# Fitting a helical minibinder to a CGNR zinc finger protein

A surface rich in arginine, lysine and histidine poses an awkward chemical problem. Its side chains are polar at the tips but offer hydrocarbon stems and flat faces, so a binder has to balance pairing charges against burying surface. The site here, a helix and neighbouring loops on a CGNR zinc finger domain-containing protein from Actinomycetes, was of this kind.

Target sequence: MLPDEVVPVRLMATVWADTSGLHDDLRTREDLDAWLDDVGVERGSRQSSAAELALARRLRDAVRRLAAQVTADDRQSPTVDVDTALSDLNDLVTHLPVPQLTFADGKLRETSSRGASPVVTGLARVARESIALLGGPEATKLQACYAPGCVLYFMKTHPRREWCSVACGNRARAARHYEKIRSTR

Starting binder, a 69-residue miniprotein: MSKQEELEKRFKEVYEELGGKISEEDYQEILNDLLDIVDIMIYENNPNFEKDIEEAFKQQVFFLYELAR

Structure prediction before any mutation:
């Protein structure tokens, strides 16, 4: 969902709703692999592990909980509390490689800290992007989409954009006008 | 003529055909929604602009006809 949004918003959009109810696009290891490929995260040649899937789902739920906080969203929030969401987000970002300076063969050399798997490193980059979004100047543009039945967040790039998609906007405008149409008959 | 001006002209023609069945206030509200939709699509460089604009216009015209019934 929301392919034109930044990756943290696209991660949150793996939970979405329609008339059938709530859907989750990160249920299986195959789902995670497909999502990582879709957002351009290099994951190597192997399938994601069950532990990596669990980590991705924890990250998503943490980011969604914090988005609800930042947007003052009064819809149903993820069950994780704010402190747990902060811990999960901050812990995951520590898996990013950091530059190290070493002395080898009579020379100073830049290396990287101990590498996590490609998947964990990719998720750690998403966590870093999520921190930059939620705690940075762009946080004021993050909004909840209040179209009937929607559960998504989006970036309000245009001052008058109120919904995450054209479809949500069409549905919301139809609902807004419905009572007026009925009352004039 | 800008896209907004073209659409506003077409939309006004529909309003005038309805012969006073739509209040000016209701017309302006539905028109402003259309113009906002167009402005957002231009700002965001919508890759399906021509198709999506025509669909938005038809939806707003539908609202005018429903109010006139």
């Amino acid at each position: 969902m929301l392919p034109d949004e930044v990756v943290p918003v696209r991660l949150m959009a793996t939970v979405w709703a329609d008339t059938s109810g709530l859907h989750d696009d990160l249920r299986t290891r195959e789902d995670l692999d497909a999502w990582l490929d879709d957002v351009g995260v290099e994951r190597g040649s192997r399938q994601s592990s069950a532990a990596e899937l669990a980590l991705a789902r924890r990250l998503r739920d943490a980011v969604r909980r914090l988005a609800a906080q930042v947007t003052a969203d009064d819809r149903q929030s993820p069950t994780v509390d704010v402190d747990t969401a902060l811990s999960d987000l901050n812990d995951l970002v520590t898996h990013l490689p950091v530059p190290q300076l070493t002395f080898a063969d009579g020379k100073l050399r830049e290396t990287s800290s101990r590498g996590a798997s490609p998947v964990v490193t990719g998720l750690a980059r998403v966590a870093r992007e999520s921190i930059a979004l939620l705690g940075g100047p762009e946080a004021t543009k993050l909004q909840a989409c209040y179209a009937p039945g929607c559960v998504l967040y989006f970036m309000k790039t245009h001052p008058r954009r109120e919904w995450c998609s054209v479809a949500c906007g069409n549905r919301a405008r139809a609902a807004r006008h419905y009572e007026k149409i009925r009352s004039t008959r | 003529m800008s896209k907004q001006e073209e659409l506003e002209k077409r939309f006004k023609e529909v309003y005038e055909e309805l012969g006073g069945k739509i209040s000016e206030e209701d017309y302006q509200e539905i028109l402003n929604d259309l113009l906002d939709i167009v402005d957002i699509m231009i700002y965001e460089n919508n890759p399906n602009f021509e198709k999506d604009i025509e669909e938005a216009f038809k939806q707003q015209v539908f609202f005018l006809y429903e109010l006139a019934r």

All structures and effects were computed, by comparing predicted interfaces, and none was measured. A script chose the changes, and each step altered the best design so far, called the parent. Residues numbered up to 69 belong to the binder, and higher numbers to the target.

## D26Y/I37V/L67F

This step changed positions 26 and 37 in the binder's second helix and 67 in its third. The starting design had no reliable placement, so their original contacts were unknown. The predicted effect was strongly favorable for binding, and the variant became the parent.

Tyr26 hydrogen-bonded to the target's His177 and lay against Lys180, while Val37 grazed Arg173. Phe67 covered Lys180 and Ile181, its backbone hydrogen-bonding to Arg185. The new rings plausibly supplied an anchoring surface, though no change was tested alone.

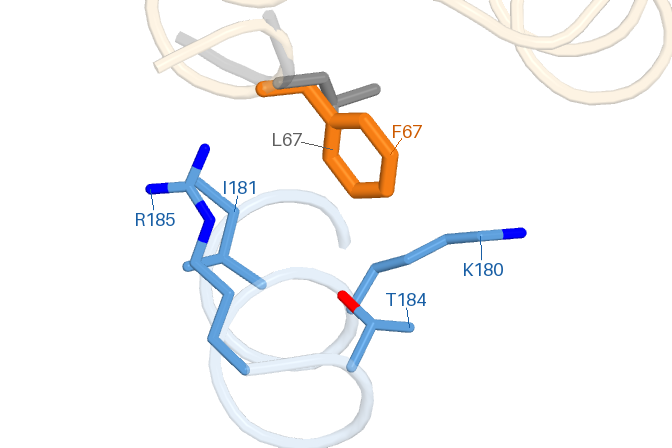
L67F beside target Lys180, Ile181, Thr184 and Arg185, with the old side chain gray, the new one orange and the target's residues blue. Dashes in these pictures mark polar contacts in a single prediction; the text goes by what most predictions agree on, which may be fewer bonds.

## V37I/F63E

Val37 had only brushed the target's Arg173, whereas Phe63 rested on Arg173, Ala174 and His177. Against this target, the pair was predicted to be highly unfavorable. No dependable pose remained. Putting a carboxylate where a ring had been packed was the likelier cause, even among basic neighbours.

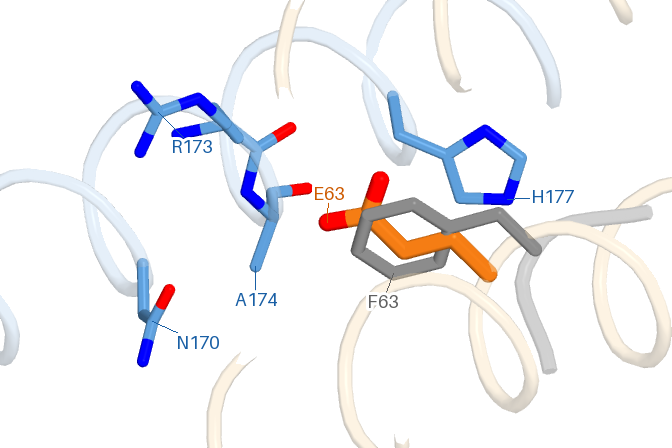
F63E with target Asn170, Arg173, Ala174 and His177.

## V37P/F67Y

Val37 still sat at the edge of the target's Arg173, and Phe67 on Lys180 and Ile181. Introduced into this binder, V37P/F67Y was a modelled improvement for binding and was carried forward.

Pro37 packed against Arg173, a notable fit for a residue that often disrupts helices. Tyr67 kept the ring contacts and added packing and a hydrogen bond with His177. Binder Asp33 also bonded to His177, and Phe62 and Phe63 reached Tyr178. Meanwhile Phe63 left Arg173, and hydrogen bonds from Asp39 to His158 and Glu66 to His177 disappeared. The gain may have reflected this wider resettling.

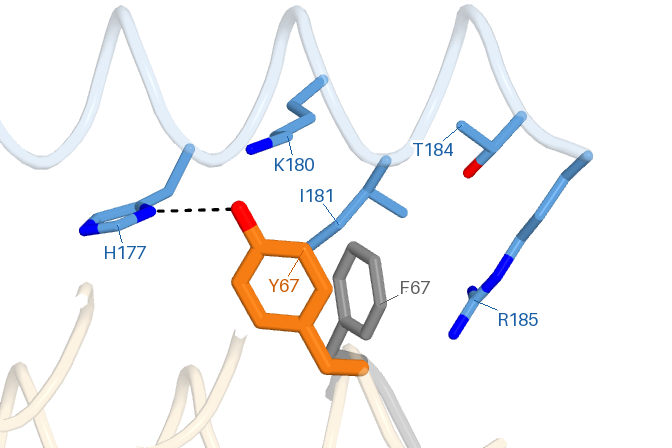
F67Y with target His177, Lys180, Ile181, Thr184 and Arg185.

## Q59V/F63M

Gln59 lay against the target's Asn170 and hydrogen-bonded to its backbone, while Phe63 spanned Ala174, His177, Tyr178 and Ile181. In the prediction, Q59V/F63M appeared severely detrimental to binding.

Val59 kept the packing without the hydrogen bond. Met63 missed Ile181, and binder Phe62 lost Tyr178. A flexible methionine probably filled this patch less well than a broad ring, though either change could have contributed.

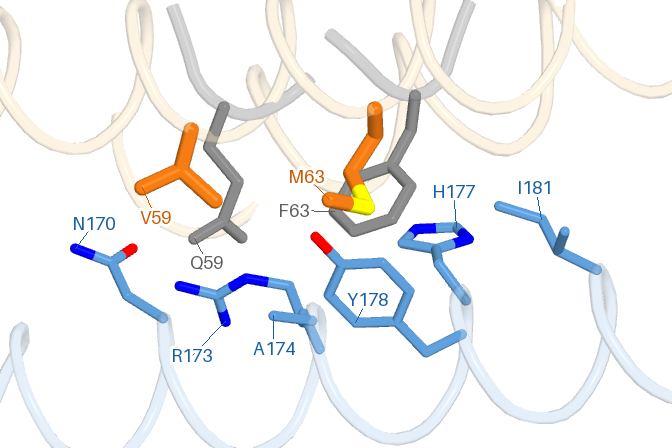
Q59V/F63M with target Asn170, Arg173, Ala174, His177, Tyr178 and Ile181.

## D33P/D52N/F63M

Asp33 lay on the target's Arg173, formed a salt bridge with Arg176 and hydrogen-bonded to His177. Asp52 touched Val166, and Phe63 occupied the patch around Ala174. This combination tended to worsen predicted binding sharply, leaving no credible placement. Proline could not reproduce Asp33's polar contacts and may have distorted the helix, but the other changes were also suspects.

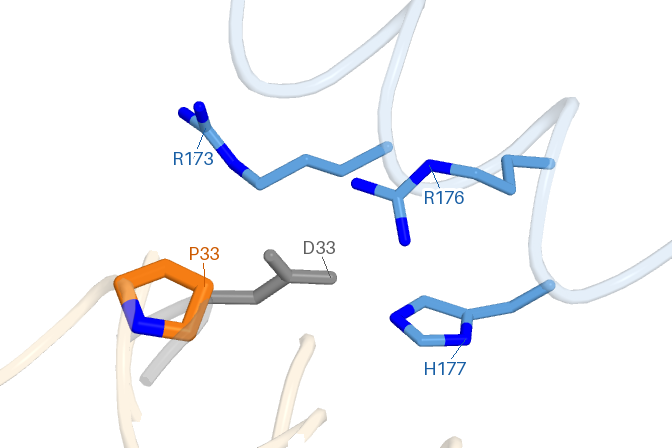
D33P with target Arg173, Arg176 and His177.

## Y43F/F62M/Y67F

Tyr43 rested on the target's His158 and Phe62 on Tyr178, while Tyr67 hydrogen-bonded to His177. In this variant, the modelled interaction was greatly weakened.

The binder shifted. Phe43 moved to Arg161, Cys164, Ser165 and Val166, Met62 found no steady partner, and Phe67 lay on Ile181 and Arg185. New packing around His158 and Arg160 came with the loss of Asp33's bridge to Arg176 and Pro37's contact with Arg173. The missing hydroxyls or ring may have helped fix the binder's position.

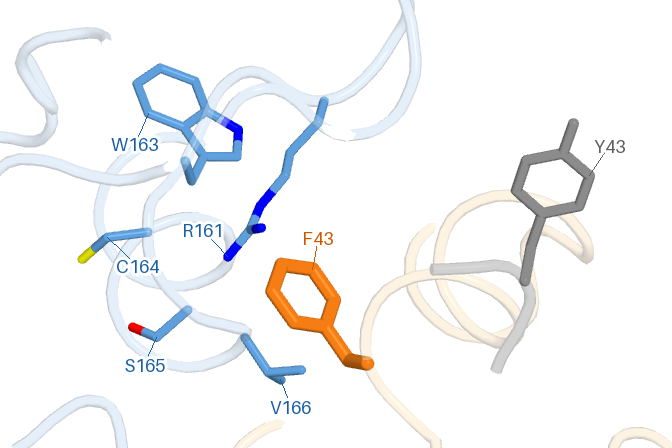
Y43F with target Arg161, Trp163, Cys164, Ser165 and Val166.

## Y26D/N32K/A56I

Tyr26 lay against the target's Lys180, Asn32 had no lasting partner, and Ala56 just reached Asn170. The computed effect was favorable for binding, making this the new parent.

The restored Asp26 formed a salt bridge with Lys180, Ile56 packed on Val166, and Lys32 made no steady contact. Both charge pairing and extra hydrophobic burial were plausible benefits. Evidently the ring at position 26 was dispensable in this background.

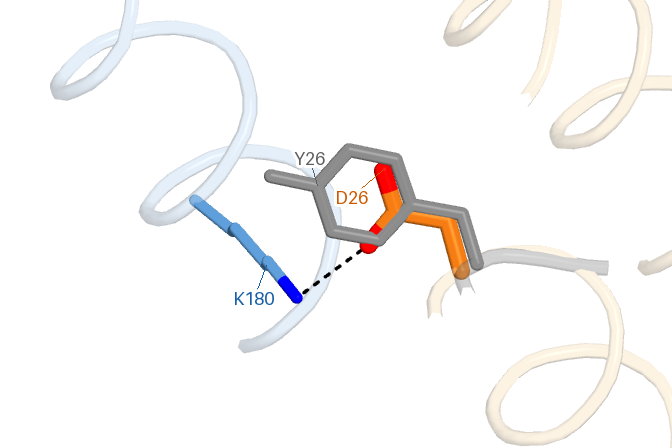
Y26D with target Lys180.

## M41I/N46D

Met41 in the second helix and Asn46 in the following loop each skimmed the target's Val166. For this pair the prediction was very unfavorable, with no trustworthy pose. Such marginal contacts did not explain the result, although a new charge near valine or a disturbed loop might have mattered.

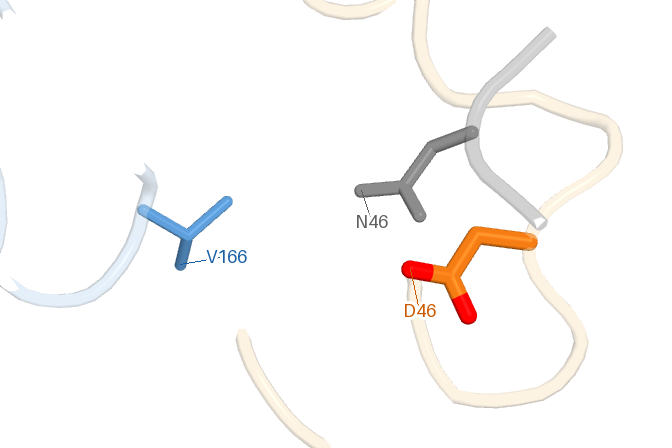
N46D with target Val166.

## I30L/I40L/R69K

Ile30 grazed the target's His177, Ile40 nestled against His158, Arg160 and Arg161, and the terminal Arg69 sat near the like-charged Arg185. Together the changes were a major setback for predicted binding, and the model could no longer place the binder reliably. All were conservative, so shape may have mattered, most plausibly at the well-packed position 40.

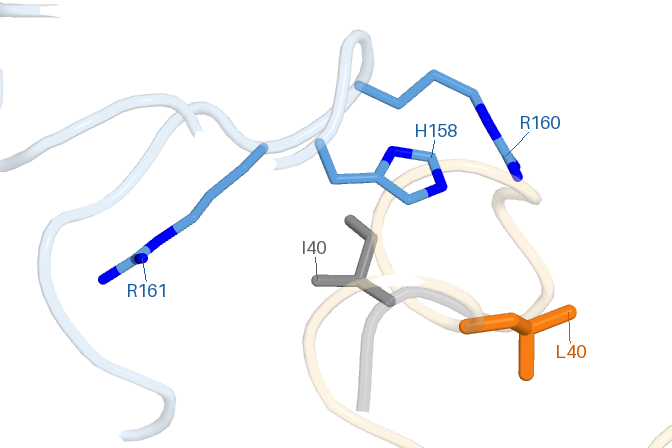
I40L with target His158, Arg160 and Arg161.

## D52N/F62Y/R69K

Asp52 touched the target's Val166, Phe62 met Tyr178, and Arg69 remained near Arg185. The set appeared deeply detrimental to modelled binding and yielded no convincing pose. The old contacts offered no clear reason. D52N and R69K had each featured in an earlier loss, but always with other changes.

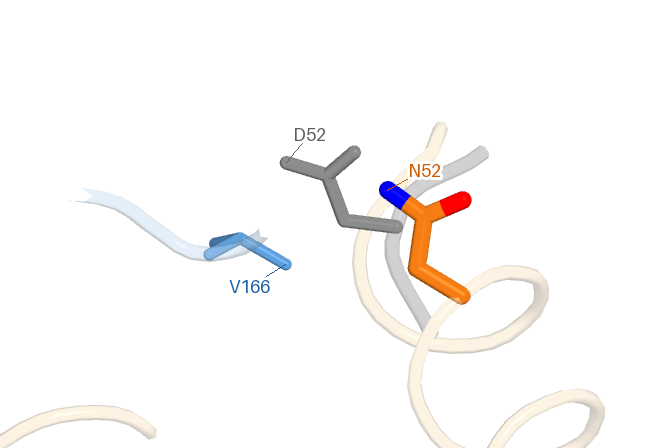
D52N with target Val166.

## D33K/Y67W

Asp33 and Tyr67 both hydrogen-bonded to the target's His177, with Asp33 also bridging to Arg176 and Tyr67 covering Lys180 and Ile181. Changing them tended to worsen computed binding drastically.

The binder adopted a different pose in which neither new residue held a contact. Lysine would probably have been repelled by the arginines, and tryptophan was bulkier and lacked the hydroxyl.

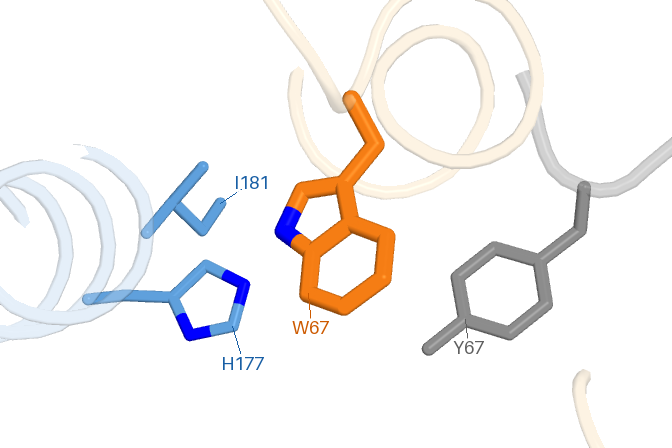
Y67W with target His177 and Ile181.

## D33Q/N46W/Q59S

Asp33 paired with the target's Arg176, Asn46 brushed Val166, and Gln59 bonded to the Asn170 backbone. In this variant the predicted interaction was much weaker, and its placement uncertain. Every replacement of Asp33 had removed its charge and accompanied a large loss, which suggested that the carboxylate mattered, without isolating it.

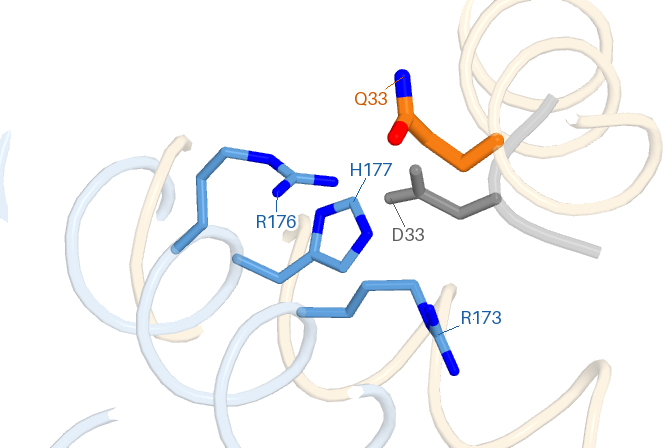
D33Q with target Arg173, Arg176 and His177.

## D39E/M41I

Asp39 formed a salt bridge with the target's Arg160, and Met41 lightly touched Val166. The predicted effect was about neutral for binding, so the parent stayed.

Glu39 preserved the bridge and Ile41 packed on Val166. Binder Gln60 gained a hydrogen bond to His177, while Asp36 lost its packing on Arg160. Either acid seemed to serve at position 39, and tolerance of M41I here pointed toward N46D in the earlier loss.

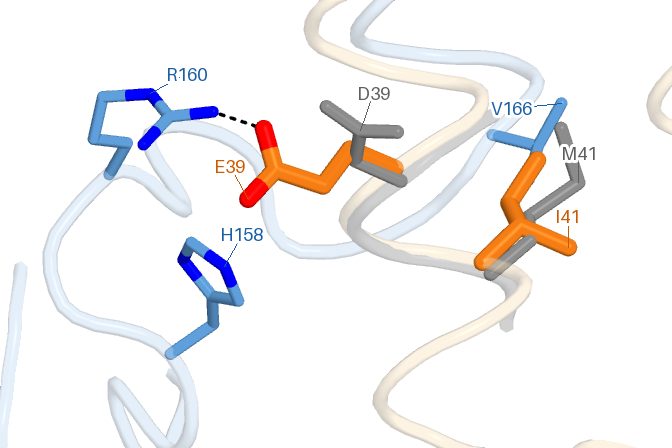
D39E/M41I with target His158, Arg160 and Val166.

## D26Q/E44R/E55D

Asp26 paired with the target's Lys180. Glu44 bridged to Arg161 and hydrogen-bonded to Thr157, while Glu55 grazed Asn170. The trio was computed to be extremely unfavorable, with no secure pose. Since an uncharged residue had worked at position 26 before, placing an arginine opposite Arg161 was the more persuasive explanation.

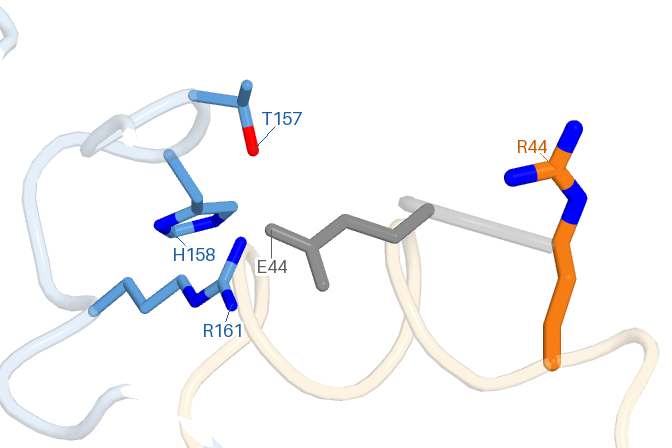
E44R with target Thr157, His158 and Arg161.

## Q59I/Q60M

Gln59 hydrogen-bonded to the backbone of the target's Asn170, and Gln60 skirted Arg173 and His177. Q59I/Q60M was a roughly neutral change for predicted binding and was not kept.

Ile59 packed on Asn170 and Met60 brushed His177. Binder Glu29 traded its Arg176 bridge for packing on His177, and Ile56 left Val166. Gln59's hydrogen bond thus looked dispensable, which cast more suspicion on F63M in the Q59V/F63M loss.

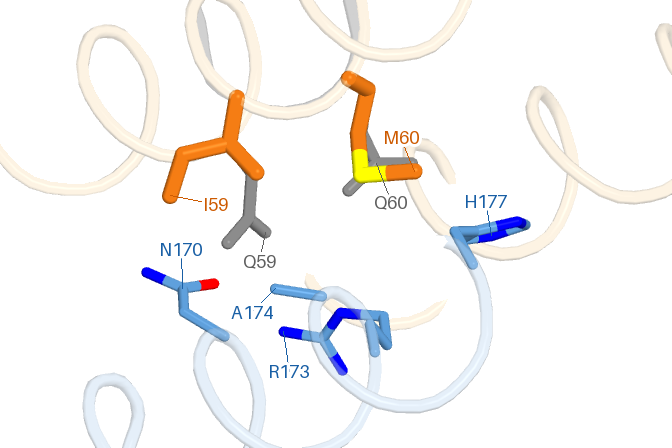
Q59I/Q60M with target Asn170, Arg173, Ala174 and His177.

## P37R/Y43R/F62S

Pro37, Tyr43 and Phe62 packed on the target's Arg173, His158 and Tyr178, respectively. Replacing them appeared highly detrimental to predicted binding, and no reliable complex emerged. Adding arginines against a basic surface while removing aromatic packing probably imposed a combined cost.

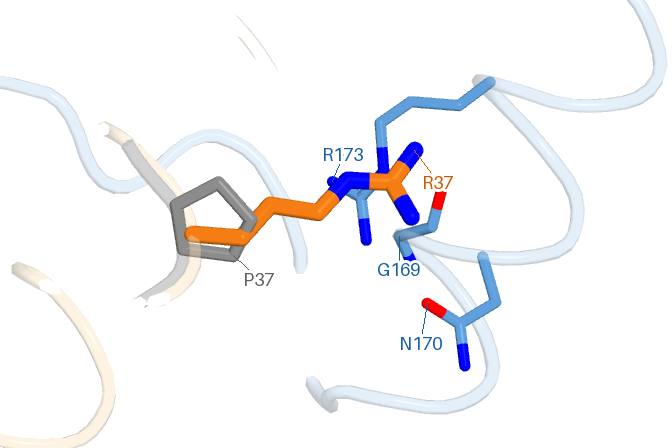
P37R with target Gly169, Asn170 and Arg173.

## I40N/M41Y/Y43N

Ile40 and Tyr43 shared the target's His158, with Ile40 also meeting Arg160 and Arg161, and Met41 grazed Val166. These changes tended to worsen modelled binding considerably.

Asn40 kept the arginines but lost His158, and Asn43 had no steady contact. Tyr41 packed on Val166, apparently too little compensation for uncovering the histidine.

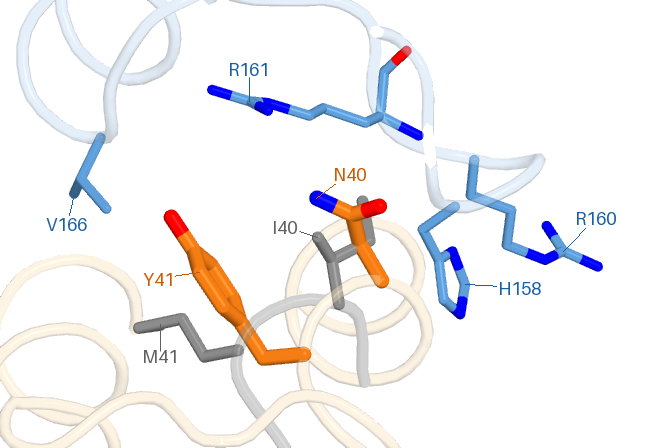
I40N/M41Y with target His158, Arg160, Arg161 and Val166.

## What this target wants

The best design came from the Y26D/N32K/A56I step and differed from the start by N32K/I37P/A56I/L67Y. It had a confidently modelled interface and far better predicted binding.

Final binder: MSKQEELEKRFKEVYEELGGKISEEDYQEILKDLLDPVDIMIYENNPNFEKDIEEIFKQQVFFLYEYAR

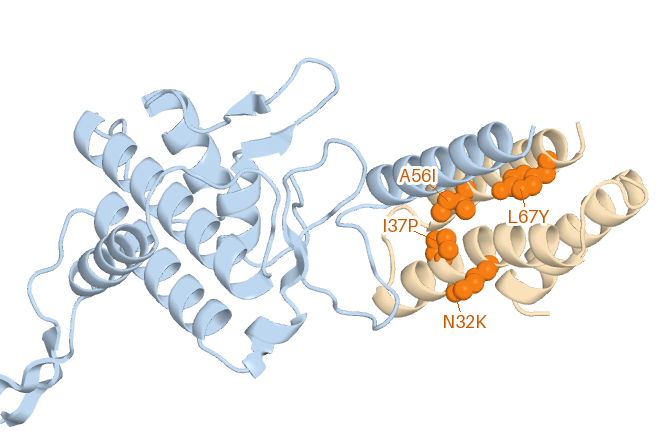
The final complex, with the target pale blue, the binder pale orange and side chains that differ from the start as orange spheres.

The predictions favored acids along the binder's second helix: Asp26 and Glu29 toward the target's Lys180, Glu29 and Asp33 toward Arg176, Asp36 and either acid at 39 toward Arg160, and Glu44 toward Arg161. Between them, compact Pro37 fitted against Arg173, while Ile40 and Tyr43 covered His158.

On the third helix, they favored Phe62 and Phe63 around the target's Tyr178, Tyr67 packing on Ile181 and hydrogen-bonding to His177, and Ile56 against Val166. Positions 41, 59 and 60 tolerated some hydrophobic substitutions.

Although the changes were always tested in groups, the predictions argued against positive charge at 33, 37, 43 or 44, neutralizing Asp33, replacing the rings at 62 and 63, and putting small polar residues at 40 and 43.